Researcher: The target is an HPt domain-containing protein from Prosthecomicrobium hirschii, bound in the models at a helical site by a nanobody.

Target sequence: MAGGSAFEDRMRQLRGRFVERSRTDAEEVRAIRCHLKAGEPVSPEVLTHLFKTVHALAGAAGLFGFETVSEAALQVERILRAGETSAAEIAPSLAELGARLDEVVEAR

Starting nanobody, numbered sequentially: EVQLQASGGGLVQAGGSLRLSCAASRSISDALRMGWYRQAPGKQRELVASIAPDGATIYPDSVKGRFAISRDNAENTVYLQMNSLKPEDTAVYYCNTKTFDFEEFWGQGTQVTVSS

Predicted complex (target, then binder):
Amino acid sequence: MAGGSAFEDRMRQLRGRFVERSRTDAEEVRAIRCHLKAGEPVSPEVLTHLFKTVHALAGAAGLFGFETVSEAALQVERILRAGETSAAEIAPSLAELGARLDEVVEAR
Amino acid sequence: EVQLQASGGGLVQAGGSLRLSCAASRSISDALRMGWYRQAPGKQRELVASIAPDGATIYPDSVKGRFAISRDNAENTVYLQMNSLKPEDTAVYYCNTKTFDFEEFWGQGTQVTVSS
Repeated sequence: MAGGSAFEDRMRQLRGRFVERSRTDAEEVRAIRCHLKAGEPVSPEVLTHLFKTVHALAGAAGLFGFETVSEAALQVERILRAGETSAAEIAPSLAELGARLDEVVEAR
Repeated sequence: EVQLQASGGGLVQAGGSLRLSCAASRSISDALRMGWYRQAPGKQRELVASIAPDGATIYPDSVKGRFAISRDNAENTVYLQMNSLKPEDTAVYYCNTKTFDFEEFWGQGTQVTVSS
């Protein structure tokens, strides 16, 4: 009981950090989309950067109650784990993730 | 807490080059993602380069092919090489670091002014 208020304050602080960071994460997602060229496989460097970004987002977003961000990030992750390197296969799910991140920024 | 000190800004003619540096107060070799952002007056801050701990880099279309981010873990420093500068690159440039626990730390900005 005595630690519940402190725990709630801590979770609020961490959620606030996630919301603030969503602005720069959305910018990173937008930049990754600029590396997606129709008819070309996505480079291993870009795929690695993307995977790390969405893996972290899926976990944190779910923890802080941003389920639509978590679901969108998980969808991108599933595509990458299936071995997909095609810009055409990745771009729609990445656009969805970007849109969900923008909603976090606009909501607060 | 990580302290970041950005430097290297200045006035340059269009077509010119500048190299920005961002020194971190502690080791950046492990889990810290580093980035450069810029903000022109009246505009939102925007990403210009990001580098992961393993060296993977990402750029938006506005600077891709002209800017290059790099990191020197031994010097705890991140660099931004800016080539073929345009007047629209004029802004205050900020470096930041992102941790896996969702903290962000920002350096003080350094002014870059590109004259036509």

Modeller: The site runs from target R17 to A60, mixing charged and nonpolar side chains. Every structure and ranking here comes from computation, with no measured affinity behind it.

Researcher: What does E103K do in the binder's CDR3?

Modeller: Predicted binding is greatly reduced. E103 forms a salt bridge with target R17, whereas the lysine variant has no reliable pose. Putting like charges together probably explains it.

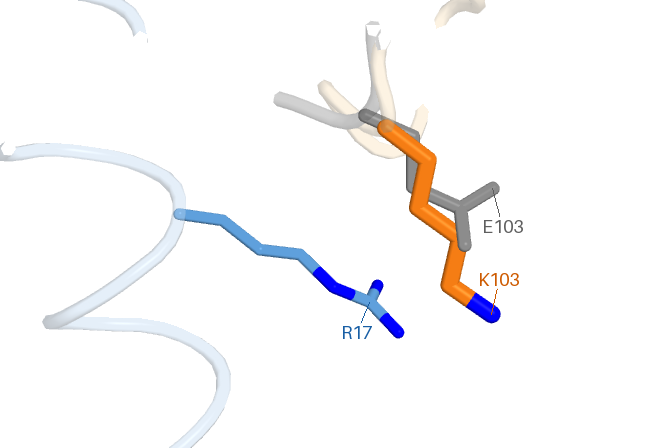
E103K laid onto the earlier pose by target R17, with the old side chain gray, the new orange and target residues blue. Throughout, dashed lines are the polar contacts of just the one model drawn; the text counts only contacts that most of the models share.

Researcher: And I58L, in CDR2?

Modeller: It ranks lower. I58 nestles against target A31, I32, H35, V46 and H49, while leucine leaves the pose uncertain. Both are hydrophobic, so branching seems to matter.

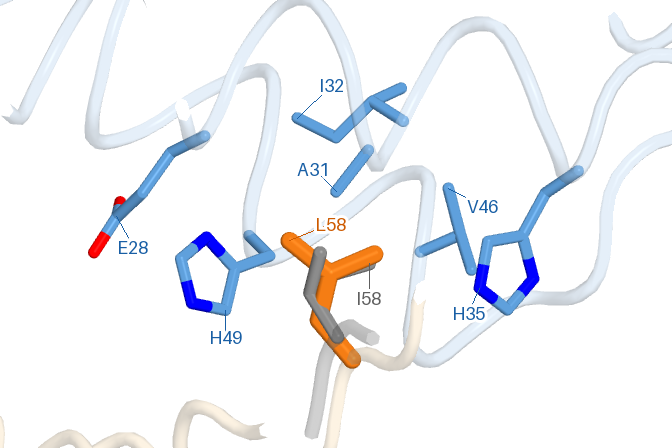
I58L among target A31, I32, H35, V46 and H49.

Researcher: What about K98V, in CDR3?

Modeller: The modelled interface deteriorates sharply. Although near target R21's positive charge, K98 makes salt bridges with D25 and E28 and a hydrogen bond to T24. Valine can make none of these, and no dependable pose emerges.

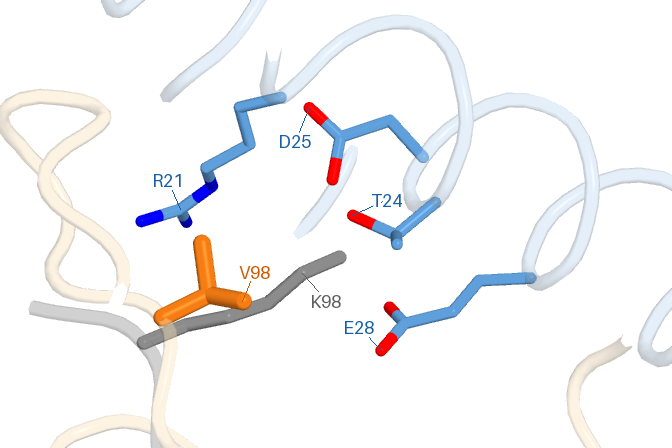
K98V laid onto the earlier pose beside target R21, T24, D25 and E28.

Researcher: How does D54P fare in CDR2?

Modeller: Predicted binding is essentially unchanged, so the starting design remains the current lead. A salt bridge to target K52 gives way to proline touching E45. Binder R33 and A52 gain contact with target H49 as I58 loses it, so the changes may cancel.

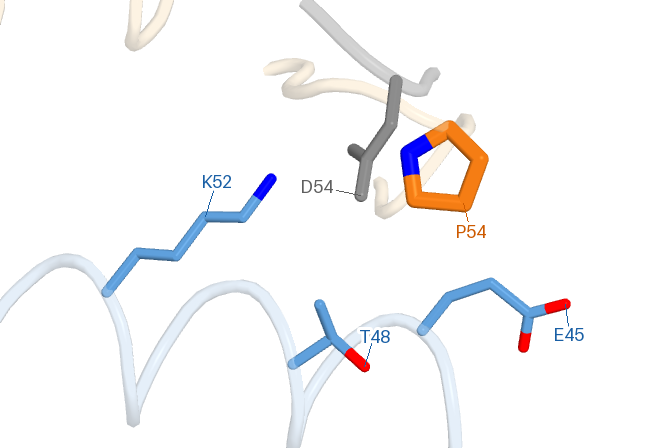
D54P near target E45, T48 and K52.

Researcher: What happens with I58Q?

Modeller: The predicted effect is strongly negative, with no trustworthy pose. A polar amide presumably suits target A31, I32 and V46 poorly compared with isoleucine.

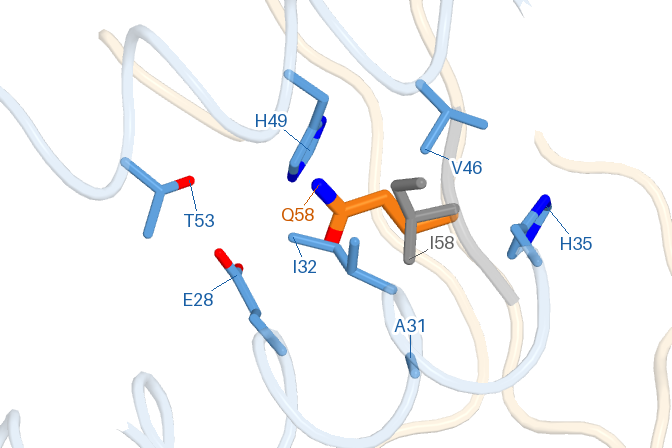
I58Q laid onto the earlier pose by target A31, I32, V46 and H49.

Researcher: And the CDR2 replacement A56G?

Modeller: The modelled interface improves, making this the current lead. Alanine rests against target E45, while glycine only grazes E45 and H49, and binder R33 gains contact with target T53. Removing the methyl may let the loop settle differently.

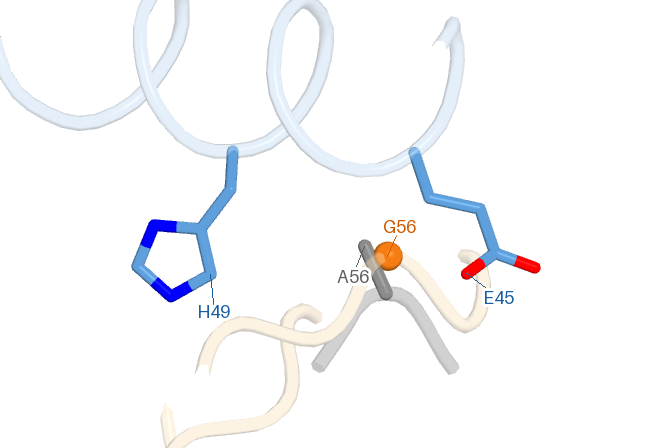
A56G beside target E45 and H49.

Researcher: What does N96F do in CDR3?

Modeller: It ranks far lower and lacks a credible pose. N96 only brushes target T24, so lost contacts explain little; the ring may not fit.

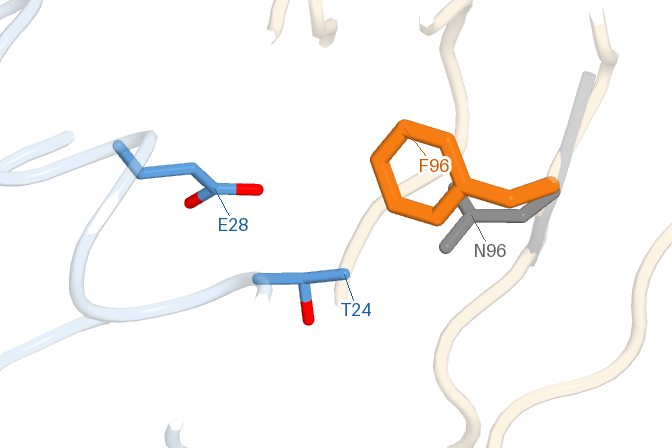
N96F laid onto the earlier pose near target T24 and E28.

Researcher: What about F102L, in the same loop?

Modeller: Predicted binding is much reduced. F102 lies against target R21 and A60, but with leucine the pose is unresolved. A broad, flat ring probably fills this space better.

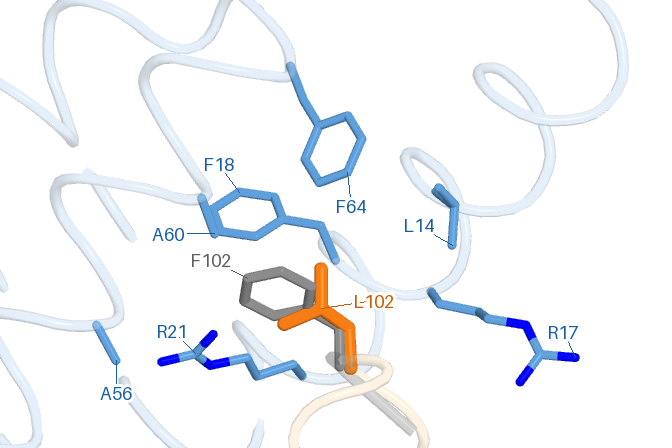
F102L near target R17, F18, R21 and A60.

Researcher: How does K98V fare on the current lead?

Modeller: Again it ranks far lower, without a reliable pose. Valine cannot replace lysine's salt bridges to target D25 and E28 in this background either.

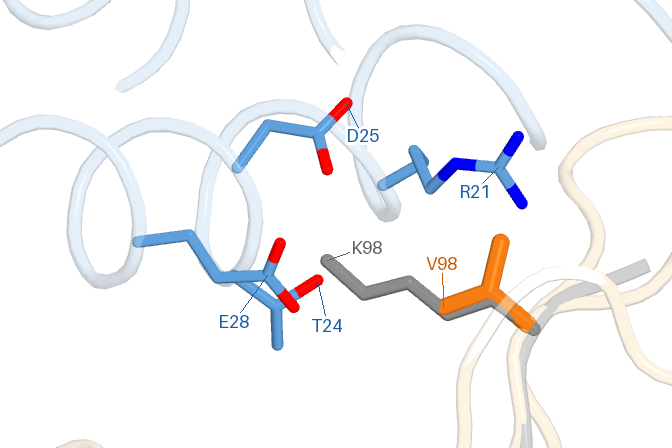
K98V laid onto the earlier pose facing target T24, D25 and E28.

Researcher: And E104N, in CDR3?

Modeller: The predicted effect is negative. Glutamate leans on target R21 and hydrogen-bonds to T24, whereas the shorter, neutral asparagine only skims E20, R21 and T24. Both reach and charge may matter.

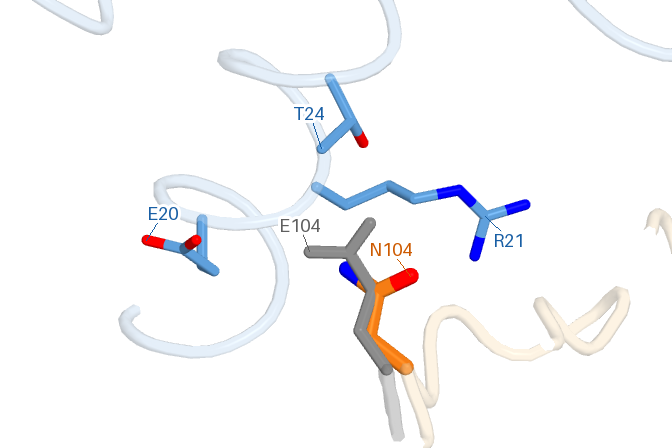
E104N by target E20, R21 and T24.

Researcher: What if CDR1's R33H comes together with D54F, G56I and F102M?

Modeller: The modelled interface deteriorates greatly, and the pose becomes uncertain. The variant gives up R33's salt bridges to target D25 and E28 and F102's ring against R21 and A60, while adding bulk at two lightly engaged CDR2 positions. No single replacement can be blamed.

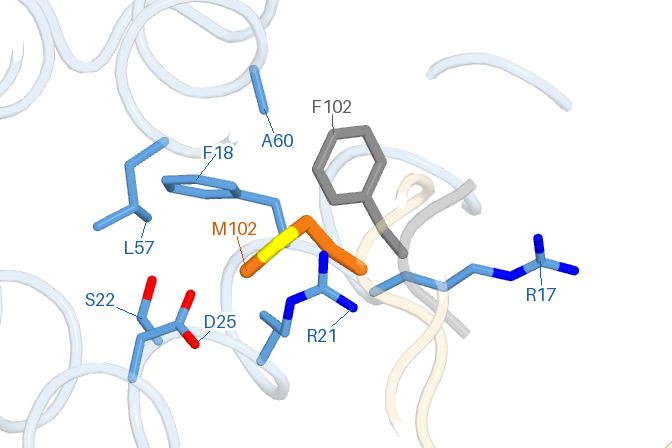
F102M laid onto the earlier pose near target F18, R21 and A60.

Researcher: What does E104Y do?

Modeller: Predicted binding is greatly reduced, with no dependable pose. Tyrosine, like asparagine, removes the negative charge beside target R21, and its bulk may also disrupt the hydrogen bond to T24.

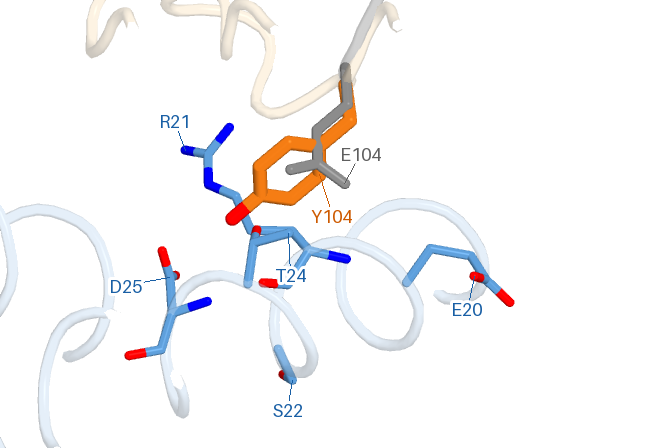
E104Y laid onto the earlier pose by target E20, R21 and T24.

Researcher: And D54E?

Modeller: It ranks higher and becomes the current lead. With G56 present, D54 only grazes target T48 and K52, whereas glutamate forms a salt bridge with K52. The extra methylene plausibly supplies the reach, although binder R33 loses its hydrogen bond to target T53.

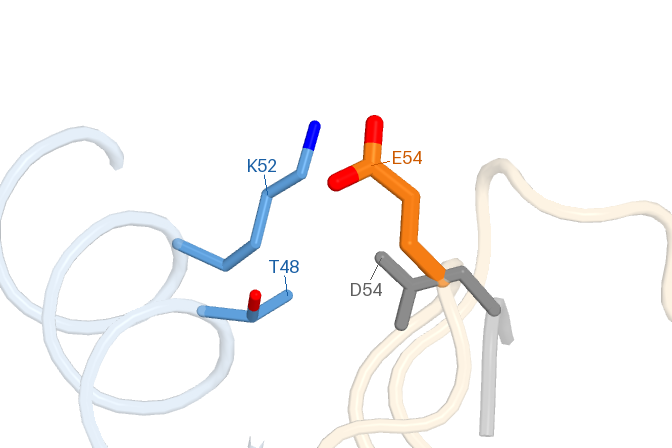
D54E beside target T48 and K52.

Researcher: What about S50E, in CDR2?

Modeller: The predicted effect is strongly negative. Serine hydrogen-bonds to target E28 and H49, while the glutamate variant finds no convincing pose. A carboxylate beside E28 would likely be repelled.

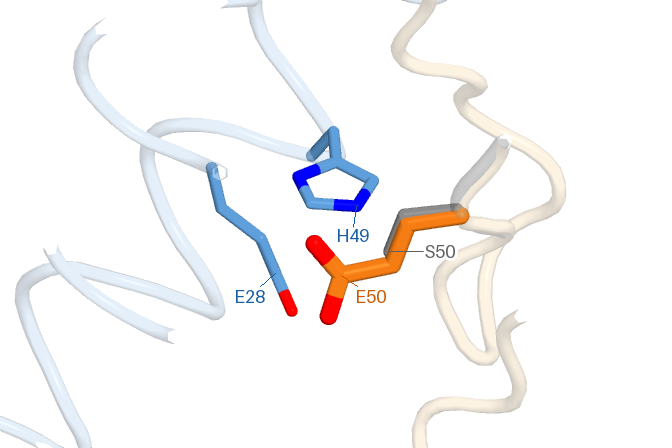
S50E laid onto the earlier pose near target E28 and H49.

Researcher: Suppose D30N and A31L in CDR1, P53G in CDR2 and K98V are combined?

Modeller: The variant ranks lower. The first three positions make no lasting target contact before or after. V98 still touches target R21, but the links to T24, D25 and E28 vanish. Binder L32, R33 and G56 gain contacts, which may explain a milder decline than K98V alone produces in earlier leads.

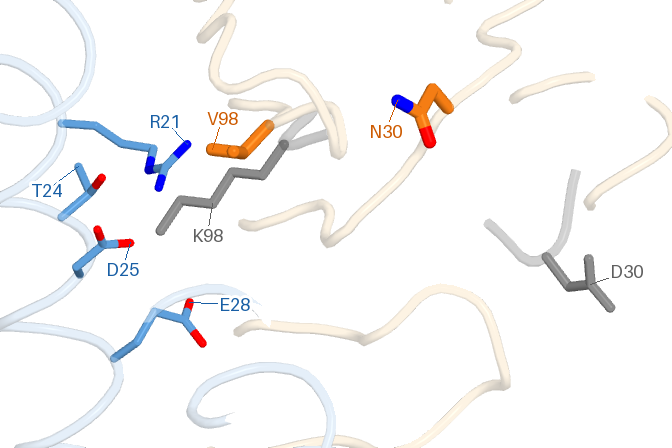
K98V and D30N, with target R21, T24, D25 and E28.

Researcher: How does F102W fare?

Modeller: Predicted binding is about the same, and the current lead stays. In this background either ring rests against target A60 and F64, consistent with a preference for an aromatic side chain.

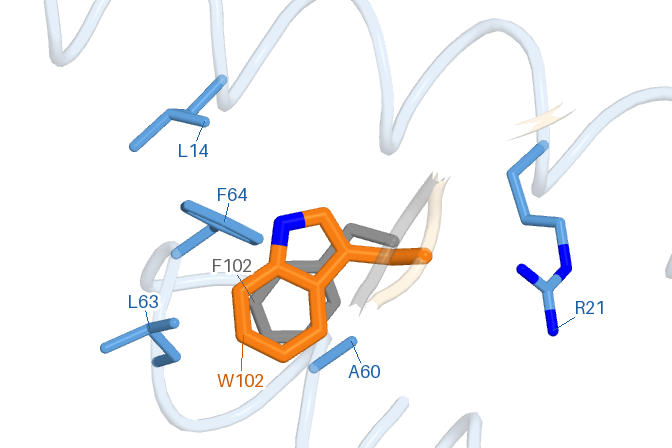
F102W near target R21, A60 and F64.

Researcher: What about R33Q with the CDR2 replacements S50L, A52P and T57R?

Modeller: The modelled interface improves, and this becomes the current lead. Q33 trades arginine's salt bridges for hydrogen bonds to target E28 and H49, the partners S50 gives up, while L50 lies against E28. P52 keeps contact with H49 but leaves K52, R57 only brushes H35, and binder E54 gains a hydrogen bond to target H49. Removing arginine may also ease repulsion from target R21, but the credit belongs to the group.

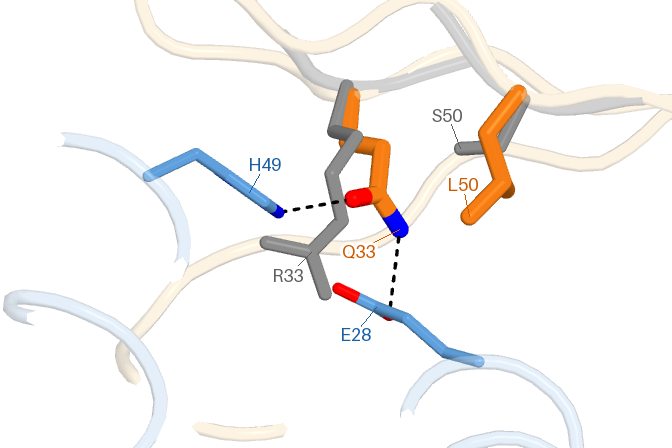
R33Q and S50L by target E28 and H49, with the old binder laid onto the new pose.

Researcher: And F100W, in CDR3?

Modeller: It ranks about level, so it is not kept. Both rings contact target H49 and K52, and tryptophan adds T53. Binder D101 gains a salt bridge to target R17 while D61 loses touch with C34, for no net predicted benefit.

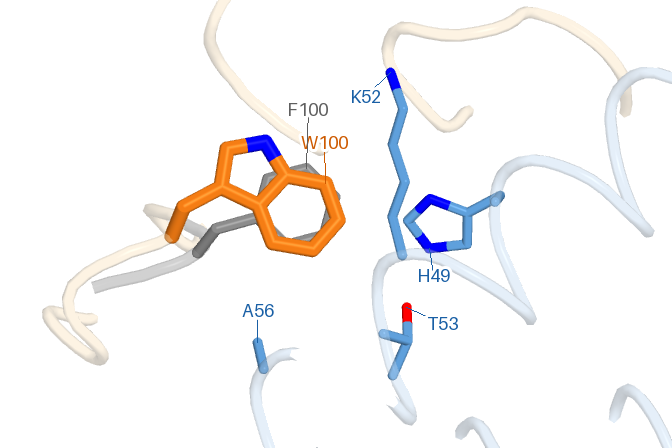
F100W beside target H49, K52, T53 and A56.

Researcher: What does Y59F do in CDR2?

Modeller: The predicted effect is neutral, and the current lead stands. Tyrosine only grazes target A31, while F59 makes a backbone hydrogen bond to H35. The hydroxyl appears dispensable.

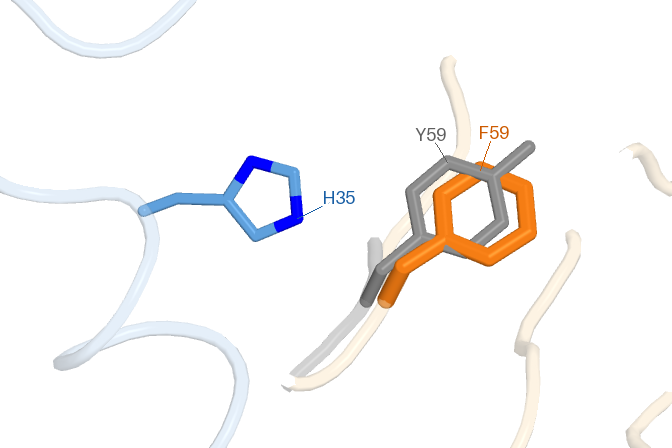
Y59F near target H35.

Researcher: Which design ranks highest overall?

Modeller: The one carrying R33Q, S50L, A52P, D54E, A56G and T57R. It ranks far above the start, with a confidently predicted interface.

Final nanobody: EVQLQASGGGLVQAGGSLRLSCAASRSISDALQMGWYRQAPGKQRELVALIPPEGGRIYPDSVKGRFAISRDNAENTVYLQMNSLKPEDTAVYYCNTKTFDFEEFWGQGTQVTVSS

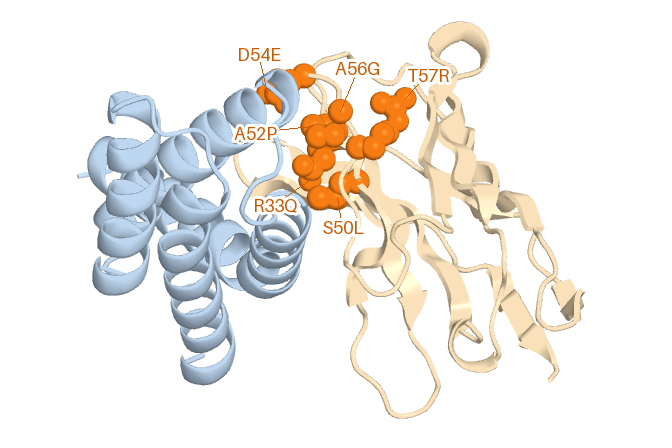
The final complex, with the target pale blue, the binder pale orange and side chains differing from the start as orange spheres.

Researcher: So what does this target want from a binder?

Modeller: The predictions favor matched charges in CDR3: K98 facing target D25 and E28, E103 facing R17, and E104 beside R21 and T24. They also favor an aromatic ring at binder 102 near target A60, and isoleucine at 58 against target A31, I32 and V46.

Around target H49 and K52, they favor glycine at binder 56, then the longer glutamate at 54, with Q33, L50, P52 and R57 supported only as a set. Enlarging the rings at binder 100 or 102 brings no predicted gain.

The models argue against reversing the charge at binder 103, removing it at 98 or 104, placing an acid at 50 or a ring at 96, and using leucine at 102 or either leucine or glutamine at 58.